Client: An aspartate in an acidic loop, beside a patch of leucine, proline and valine, marks this site on an Asp23/Gls24 family envelope stress response protein.

The target is: MIERTSDPGLIAQTVALHLAGLAGVARLTAGAGAEAATYYAGGKTLGVVVRQDLVRLHIVVLELPLVGVAERVRETVQRALRALGAERPVEVVVEDVELDQLPLSLPPRIEPHIEPIITRTI

The starting nanobody is: QVQLQESGGGLVQAGGSLRLSCAGSGRTSGISVMAWFRQAPGKEREFVSSILFSNGHTVYRDSVKGRFTIARDNAANAVYLQMNSLKPEDTAVYYCAADDYRTSEVYWGQGTQVTVSS

In silico complex, binder last:
């Protein structure tokens, strides 16, 4: 195992860059409870939690269905992790929705075996 | 899998009030968001209001803030939309929508007509 694949700061920053401007995602968020973030020298990345066994994203969503947005995020993050040699399971937590900014778009096709997203009550 | 039943539309004078209701039936346990949209003739369907079930957070289109209130029925996967100080530009078919976190489909009601006369 190479140490670059376990660098949480690099992982979190790369993941956040890949999510910037992704359709249906308003932003990453720390959530309302304990701050969801990855900490490193010189800063932090809100809304990305990097663990050895998973990466978790905390997002604000712009459109329905939530499953479609969550899967788009998961797939984007999985590709970024694969490119870094840091592949692991990805969880997506929908912290809030902001539907007032965009018209409802056609939902993307979702694979038949899509697992439910985690929606947390704070 | 989820069926939505809307009620409460009608004709009302400007400045008046209406309350719309949307009741969900079927496999409702996974509903995560319920929302109201509206569509006037010749226009695209537009967002009016939503409520996120996990935390109760509500969102409103700017043009209805302070006049409309969305609320969840505590006992059911149902919502209502209280519409006060109605204006002719609020005239539209109002649709209830529900998102179920288990599926990729948004469930829609059949719509209820709201007509505000001057």
């Amino acid at each position: 195992m190479i140490e670059r694949t376990s660098d949480p700061g690099l992982i979190a920053q790369t993941v956040a860059l890949h999510l910037a401007g992704l359709a249906g995602v308003a932003r990453l968020t720390a959530g309302a409870g304990a701050e969801a973030a990855t900490y490193y020298a010189g800063g932090k990345t809100l809304g990305v939690v990097v663990r050895q066994d998973l990466v978790r994203l905390h997002i604000v969503v712009l459109e329905l269905p939530l499953v479609g947005v969550a899967e788009r995020v998961r797939e984007t993050v999985q590709r970024a992790l694969r490119a870094l040699g840091a592949e692991r399971p990805v969880e997506v937590v929908v912290e809030d929705v902001e539907l007032d900014q965009l018209p409802l778009s056609l939902p993307p096709r979702i694979e038949p075996h899509i697992e439910p997203i985690i929606t947390r009550t704070i | 899998q989820v069926q939505l039943q809307e009620s409460g539309g009608g004709l009302v004078q400007a400045g008046g009030s209406l309350r719309l209701s949307c009741a969900g039936s079927g496999r409702t346990s996974g509903i995560s968001v319920m929302a109201w949209f509206r569509q006037a003739p010749g226009k695209e369907r537009e967002f009016v209001s939503s409520i996120l079930f996990s935390n109760g957070h509500t969102v409103y289109r700017d043009s209805v803030k302070g006049r409309f209130t969305i609320a969840r029925d505590n006992a059911a996967n149902a919502v209502y939309l209280q519409m006060n100080s109605l204006k002719p530009e609020d005239t539209a078919v109002y649709y209830c929508a529900a998102d179920d976190y288990r599926t990729s489909e948004v469930y829609w009601g059949q719509g209820t007509q709201v007509t505000v006369s001057s």

Consultant: However reasonable they seem, all structures and binding outcomes here are computed, not measured. Numbering is sequential along each chain. Binder V33, D99 and V106 lie against the target's L64–L66 stretch, while binder L52 and H57 meet that aspartate, target D96.

Client: What does S54I/R102S do to the nanobody?

Consultant: It is predicted to be tolerated, with affinity about unchanged, so the starting design remains our template. The pose shifts, but CDR2 position 54 has no lasting contact either way, and CDR3 loses only R102's faint touch on target V67.

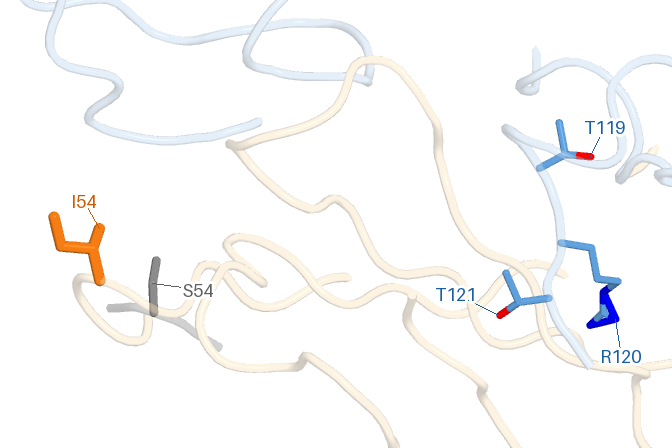
S54I is shown with target T119, R120 and T121, with the old side chain gray, the new one orange and target residues blue. Dashes in these pictures mark polar contacts in a single prediction; the description keeps to bonds found in a majority of the models.

Client: And S50M/D99T/Y101I/T103G?

Consultant: Predicted affinity decreases sharply. In the template, CDR3's D99 hydrogen-bonds to the backbone of target L66, while the other three only graze the target. Losing that bond may matter, but the variant has no reliable pose to inspect.

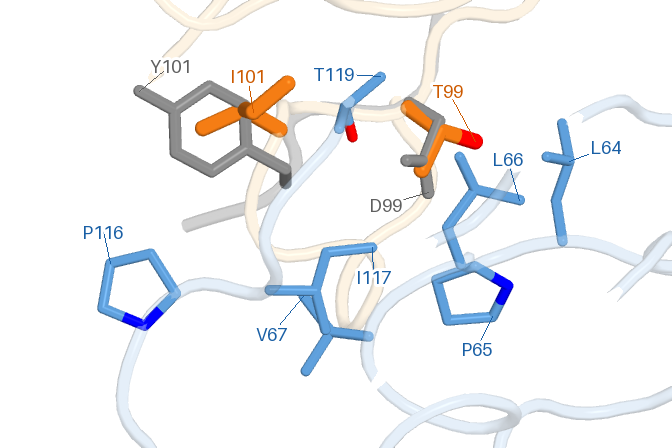
D99T/Y101I is overlaid on the template pose, with target L64, P65, L66 and V67.

Client: How about L52N/S54A/H57Y/Y101N?

Consultant: This step is predicted to be very damaging, and its pose is uncertain. CDR2's L52 originally rests on target E95 and D96, and its H57 hydrogen-bonds to D96. Replacing both could undo that fit.

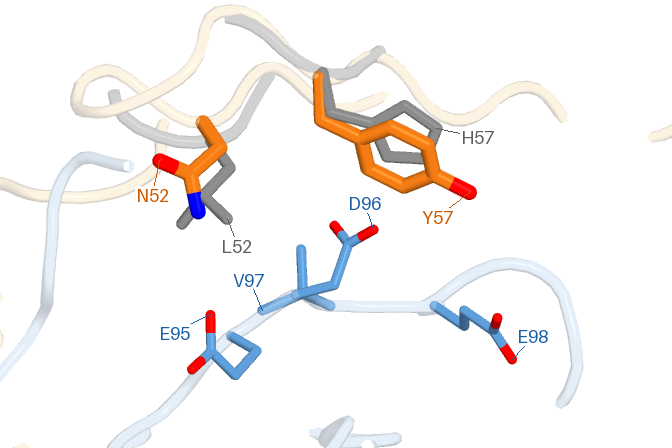
L52N/H57Y is overlaid on the template pose, with target E95, D96 and V97.

Client: What about V33I/S104R?

Consultant: Predicted affinity increases greatly, and this becomes the template. In CDR1, the larger I33 keeps valine's hydrophobic partners, target L64, L66 and V97. In CDR3, S104 only brushes target P65, whereas R104 lies along target V67 and forms a salt bridge with E71. Arginine's long stem and charged tip seem suited to that helix, though neither edit is isolated. As the pose shifts, binder Y101 settles on target V67, binder D62 escapes the like charge of target D100, and binder D99 loses some packing.

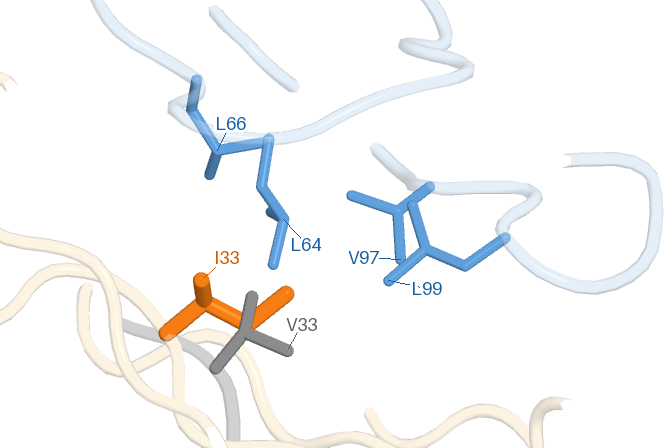
V33I is shown with target L64, L66, V97 and L99.

Client: What follows from S50V/N55Q/V59Y/R104K?

Consultant: A large decrease in affinity is predicted, with no dependable pose. The three original CDR2 residues skim target E95–V97, where bulkier replacements might crowd. Lysine keeps binder R104's charge but may reach target E71 less well.

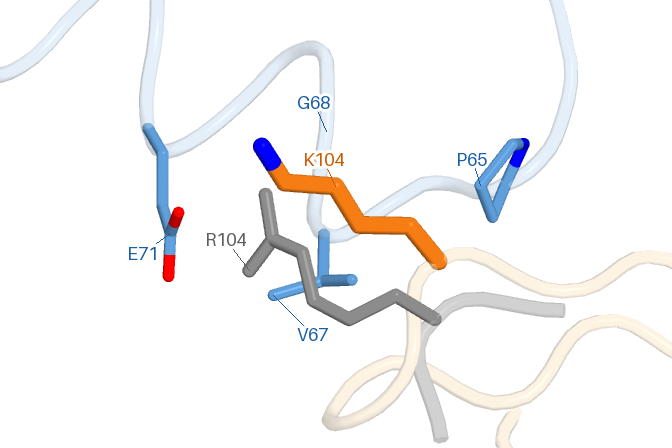
R104K is overlaid on the template pose, with target V67 and E71.

Client: And N55Y/Y101I?

Consultant: Predicted affinity decreases. Binder position 55 trades a light touch on target E95 for one on V94, and binder I101 still meets target V67. Elsewhere, binder V59 gains packing against target V97, while binder W108 loses it against target L104, a possible cost.

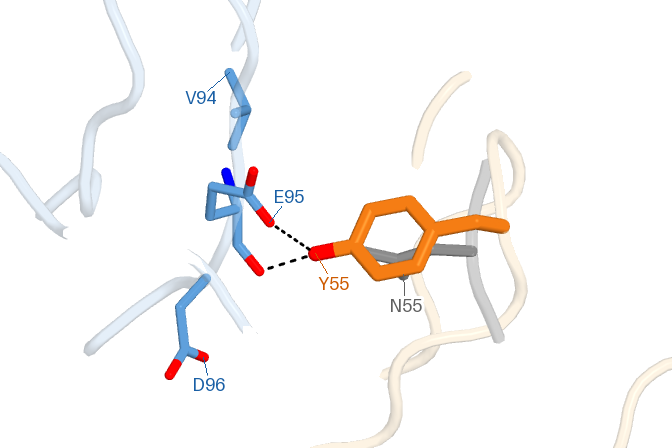
N55Y is shown with target V94, E95 and D96.

Client: How does S32E/L52A/N55D/D99R fare?

Consultant: It is predicted to be severely damaging, and no trustworthy pose emerges. Binder S32, L52 and N55 make only glancing contacts in this template. Arginine may disrupt binder D99's bond to the target backbone, and binder D55 may repel target E95.

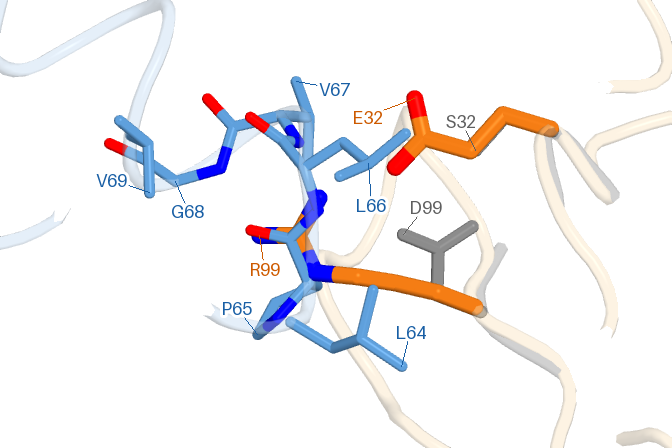
D99R/S32E is overlaid on the template pose, with target P65, L66 and V67.

Client: What about G56D/H57K/V59E/R102S?

Consultant: This step is predicted to be advantageous, and all four edits enter the template. In CDR2, K57 replaces histidine's hydrogen bond to target D96 with a salt bridge. Binder E59 presses on D96 more closely than valine does, although their charges are alike. Binder positions 56 and 102 have no stable contact before or after, so the bridge is a plausible but unisolated cause.

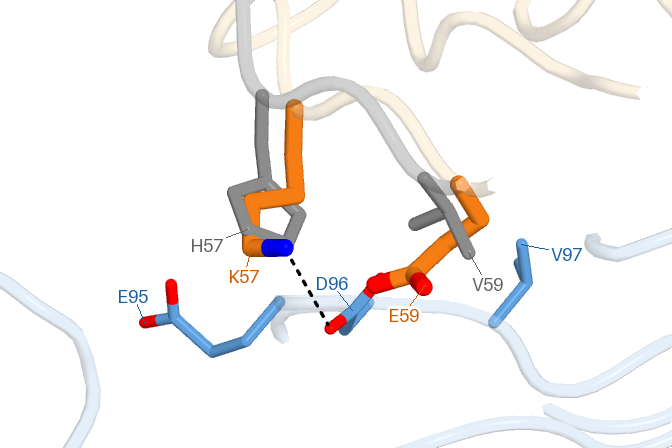
H57K/V59E is shown with target E95, D96 and V97.

Client: And N55Y/K57Q/Y101V/R104E?

Consultant: Predicted affinity decreases steeply, and the pose moves. Both salt bridges go, probably at a cost: binder Q57 hydrogen-bonds to target D96 instead, and binder E104 sits against target G68. Binder Y55 also lacks asparagine's bond to the target E95 backbone, and binder V101 hardly reaches target V67.

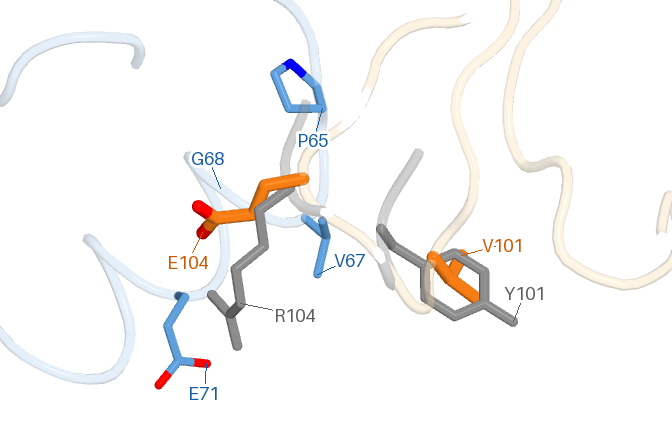
R104E/Y101V is shown with target V67, G68 and E71.

Client: What does K57N/E59V/R104N/E105Q do?

Consultant: It is predicted to be damaging. In a shifted pose, hydrogen bonds replace both salt bridges, from binder N57 to target D96 and from binder N104 to the target G68 backbone. Binder V59 and Q105 make only light contact. Neutral amides seem poorer partners for these target acids.

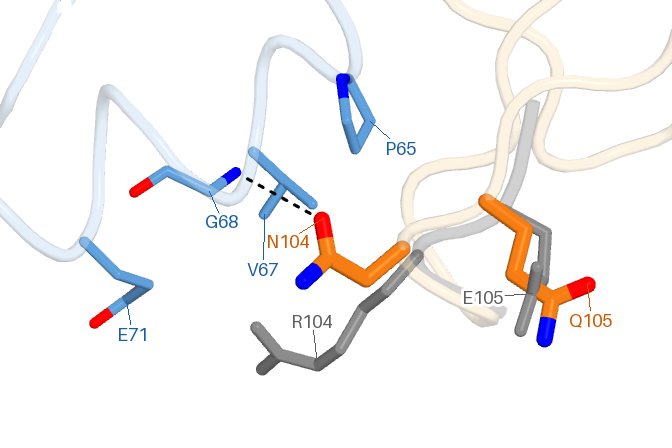
R104N/E105Q is shown with target P65, V67, G68 and E71.

Client: And just E59V/R104N?

Consultant: Predicted affinity decreases here too. Binder N104 keeps target V67 and bonds to the G68 backbone, but has no bridge to E71. Binder V59 gives up both repulsion and packing at target D96. Either edit could be responsible.

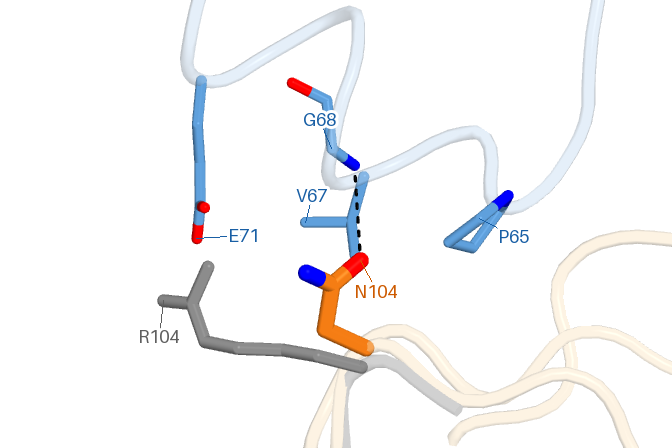
R104N is shown with target V67, G68 and E71.

Client: How about L52K/E59P?

Consultant: The pair is predicted to be highly damaging, leaving the pose unresolved. In the template, binder L52 lies against target V94 and E95, and binder E59 against target D96. Lysine may fit less snugly than leucine, and proline may distort the CDR2 backbone.

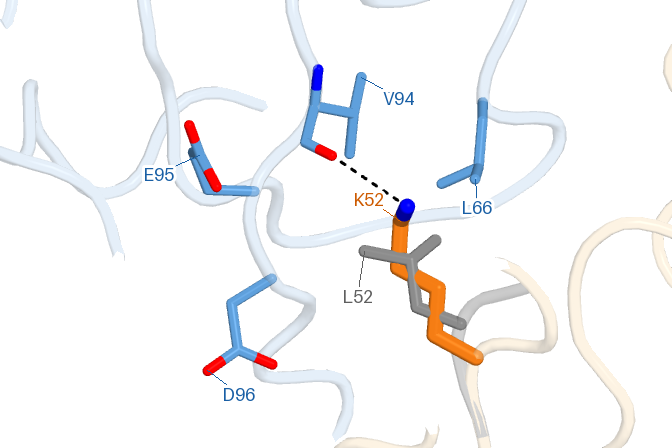
L52K is shown with target L66, V94, E95 and D96.

Client: What happens with N55H/E59D/Y101K/V106A?

Consultant: There is a large decrease in predicted affinity. Binder H55 keeps the bond to target E95, and binder K101 stays on target V67. However, the shorter binder D59 loses packing on target D96 while staying near its charge, and binder A106 scarcely reaches target L64 and P65. The pose shifts and binder R104 loses its salt bridge, so several losses may add up.

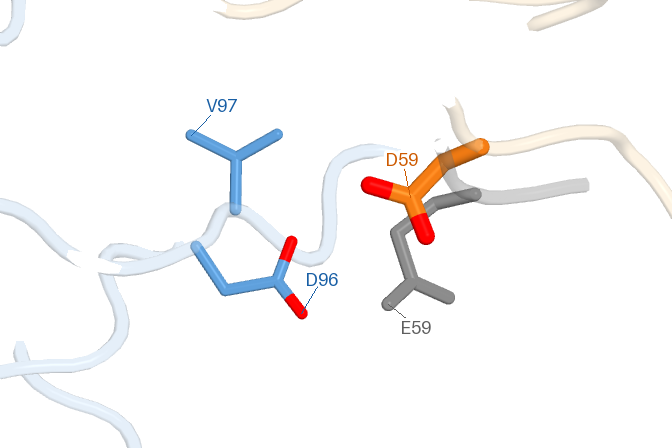
E59D is shown with target D96 and V97.

Client: And L52F/Y101A?

Consultant: Predicted affinity decreases greatly, with no convincing placement. Phenylalanine may be too bulky for leucine's spot beside target V94 and E95, and alanine too small to cover target V67 as tyrosine does.

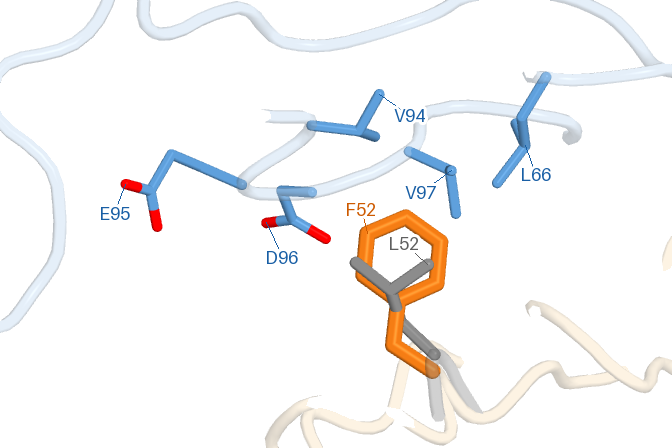
L52F is overlaid on the template pose, with target V94, E95 and D96.

Client: What about E59V/D99N?

Consultant: This is predicted to be very damaging, and the new contacts cannot be read reliably. E59V is compatible with a defined pose in earlier steps, so suspicion falls on D99N. Despite its similar shape, asparagine may not reproduce aspartate's bond to the target L66 backbone.

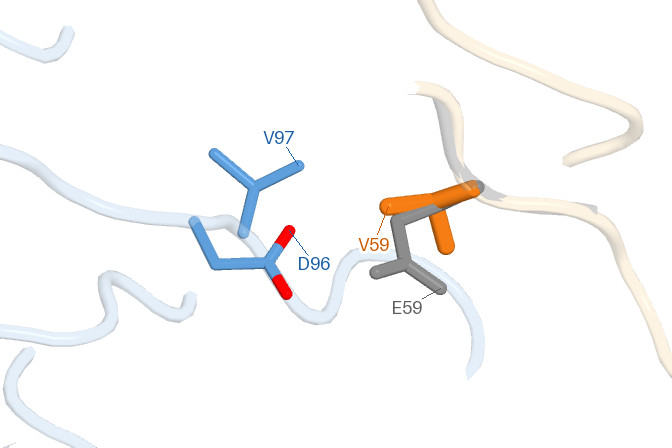
E59V is overlaid on the template pose, with target D96 and V97.

Client: How does S32A/E59I/Y101P/R104E fare?

Consultant: Affinity is expected to decrease sharply, and the pose is unclear. Binder E104 could repel target E71, arginine's bridging partner, while proline removes the ring covering target V67 and may bend CDR3.

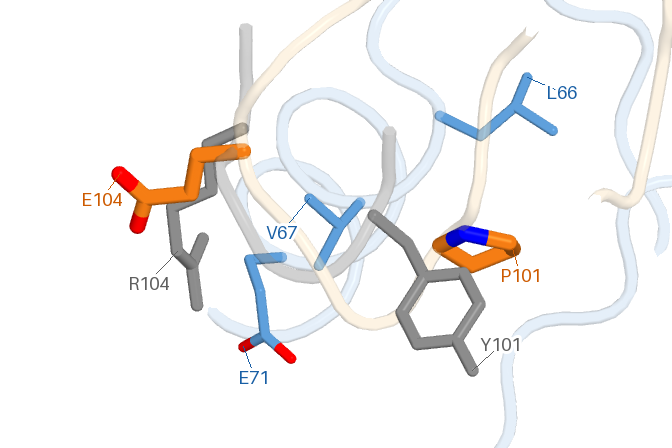
R104E/Y101P is shown with target L66, V67 and E71.

Client: And D99R/V106Q?

Consultant: It is predicted to be strongly damaging, with no settled pose. In the template, these CDR3 residues together hold target L64–L66. Arginine's side chain cannot accept a hydrogen bond as aspartate's can, and polar glutamine probably suits the hydrophobic patch less than valine.

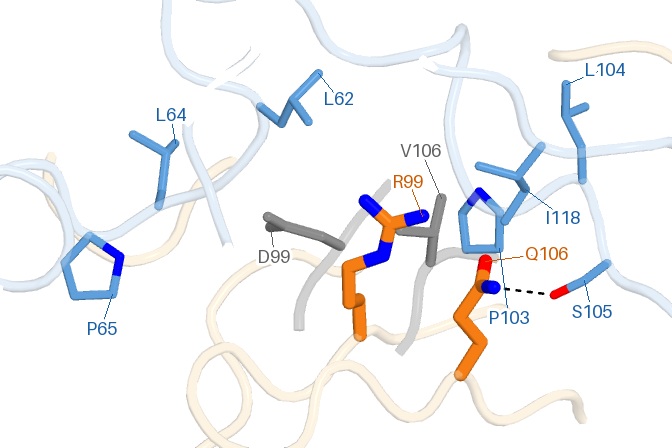
D99R/V106Q is shown with target L64, P65, P103 and L104.

Client: Which design is best overall?

Consultant: The template carrying V33I/G56D/H57K/V59E/R102S/S104R. Its predicted affinity is far above the starting design's, with moderate confidence in the modelled interface.

Its sequence is: QVQLQESGGGLVQAGGSLRLSCAGSGRTSGISIMAWFRQAPGKEREFVSSILFSNDKTEYRDSVKGRFTIARDNAANAVYLQMNSLKPEDTAVYYCAADDYSTREVYWGQGTQVTVSS

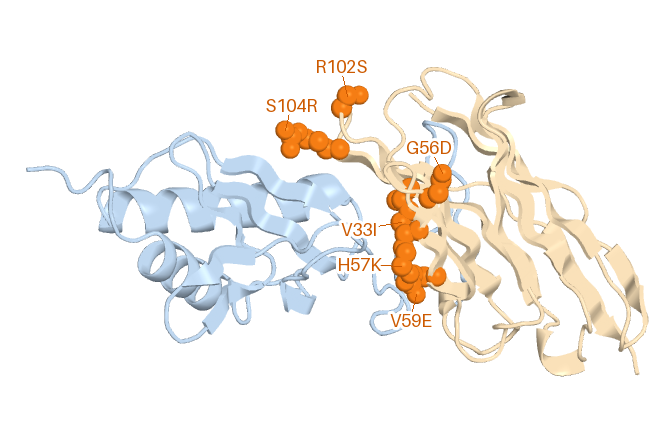
The final complex shows the target in pale blue and the binder in pale orange, with side chains that differ from the start as orange spheres.

Client: So what does this target want from a binder?

Consultant: The predictions favor hydrophobic packing flanked by positive charges, with binder K57 facing target D96 and binder R104 facing target E71. They favor covering target L64–V67 with branched I33 and V106 and aromatic Y101, and fitting binder L52 against target V94 and E95. Binder D99 and N55 supply hydrogen bonds to the target backbone. The unedited framework residues F37, R45, F47 and Y95 meet target L104, L106, L99 and P108, respectively.

The predictions disfavor designs that replace binder D99 or L52, neutralize or reverse the charge of R104, or make V106 smaller or polar. Since every step combines edits, these preferences for individual positions remain inferences.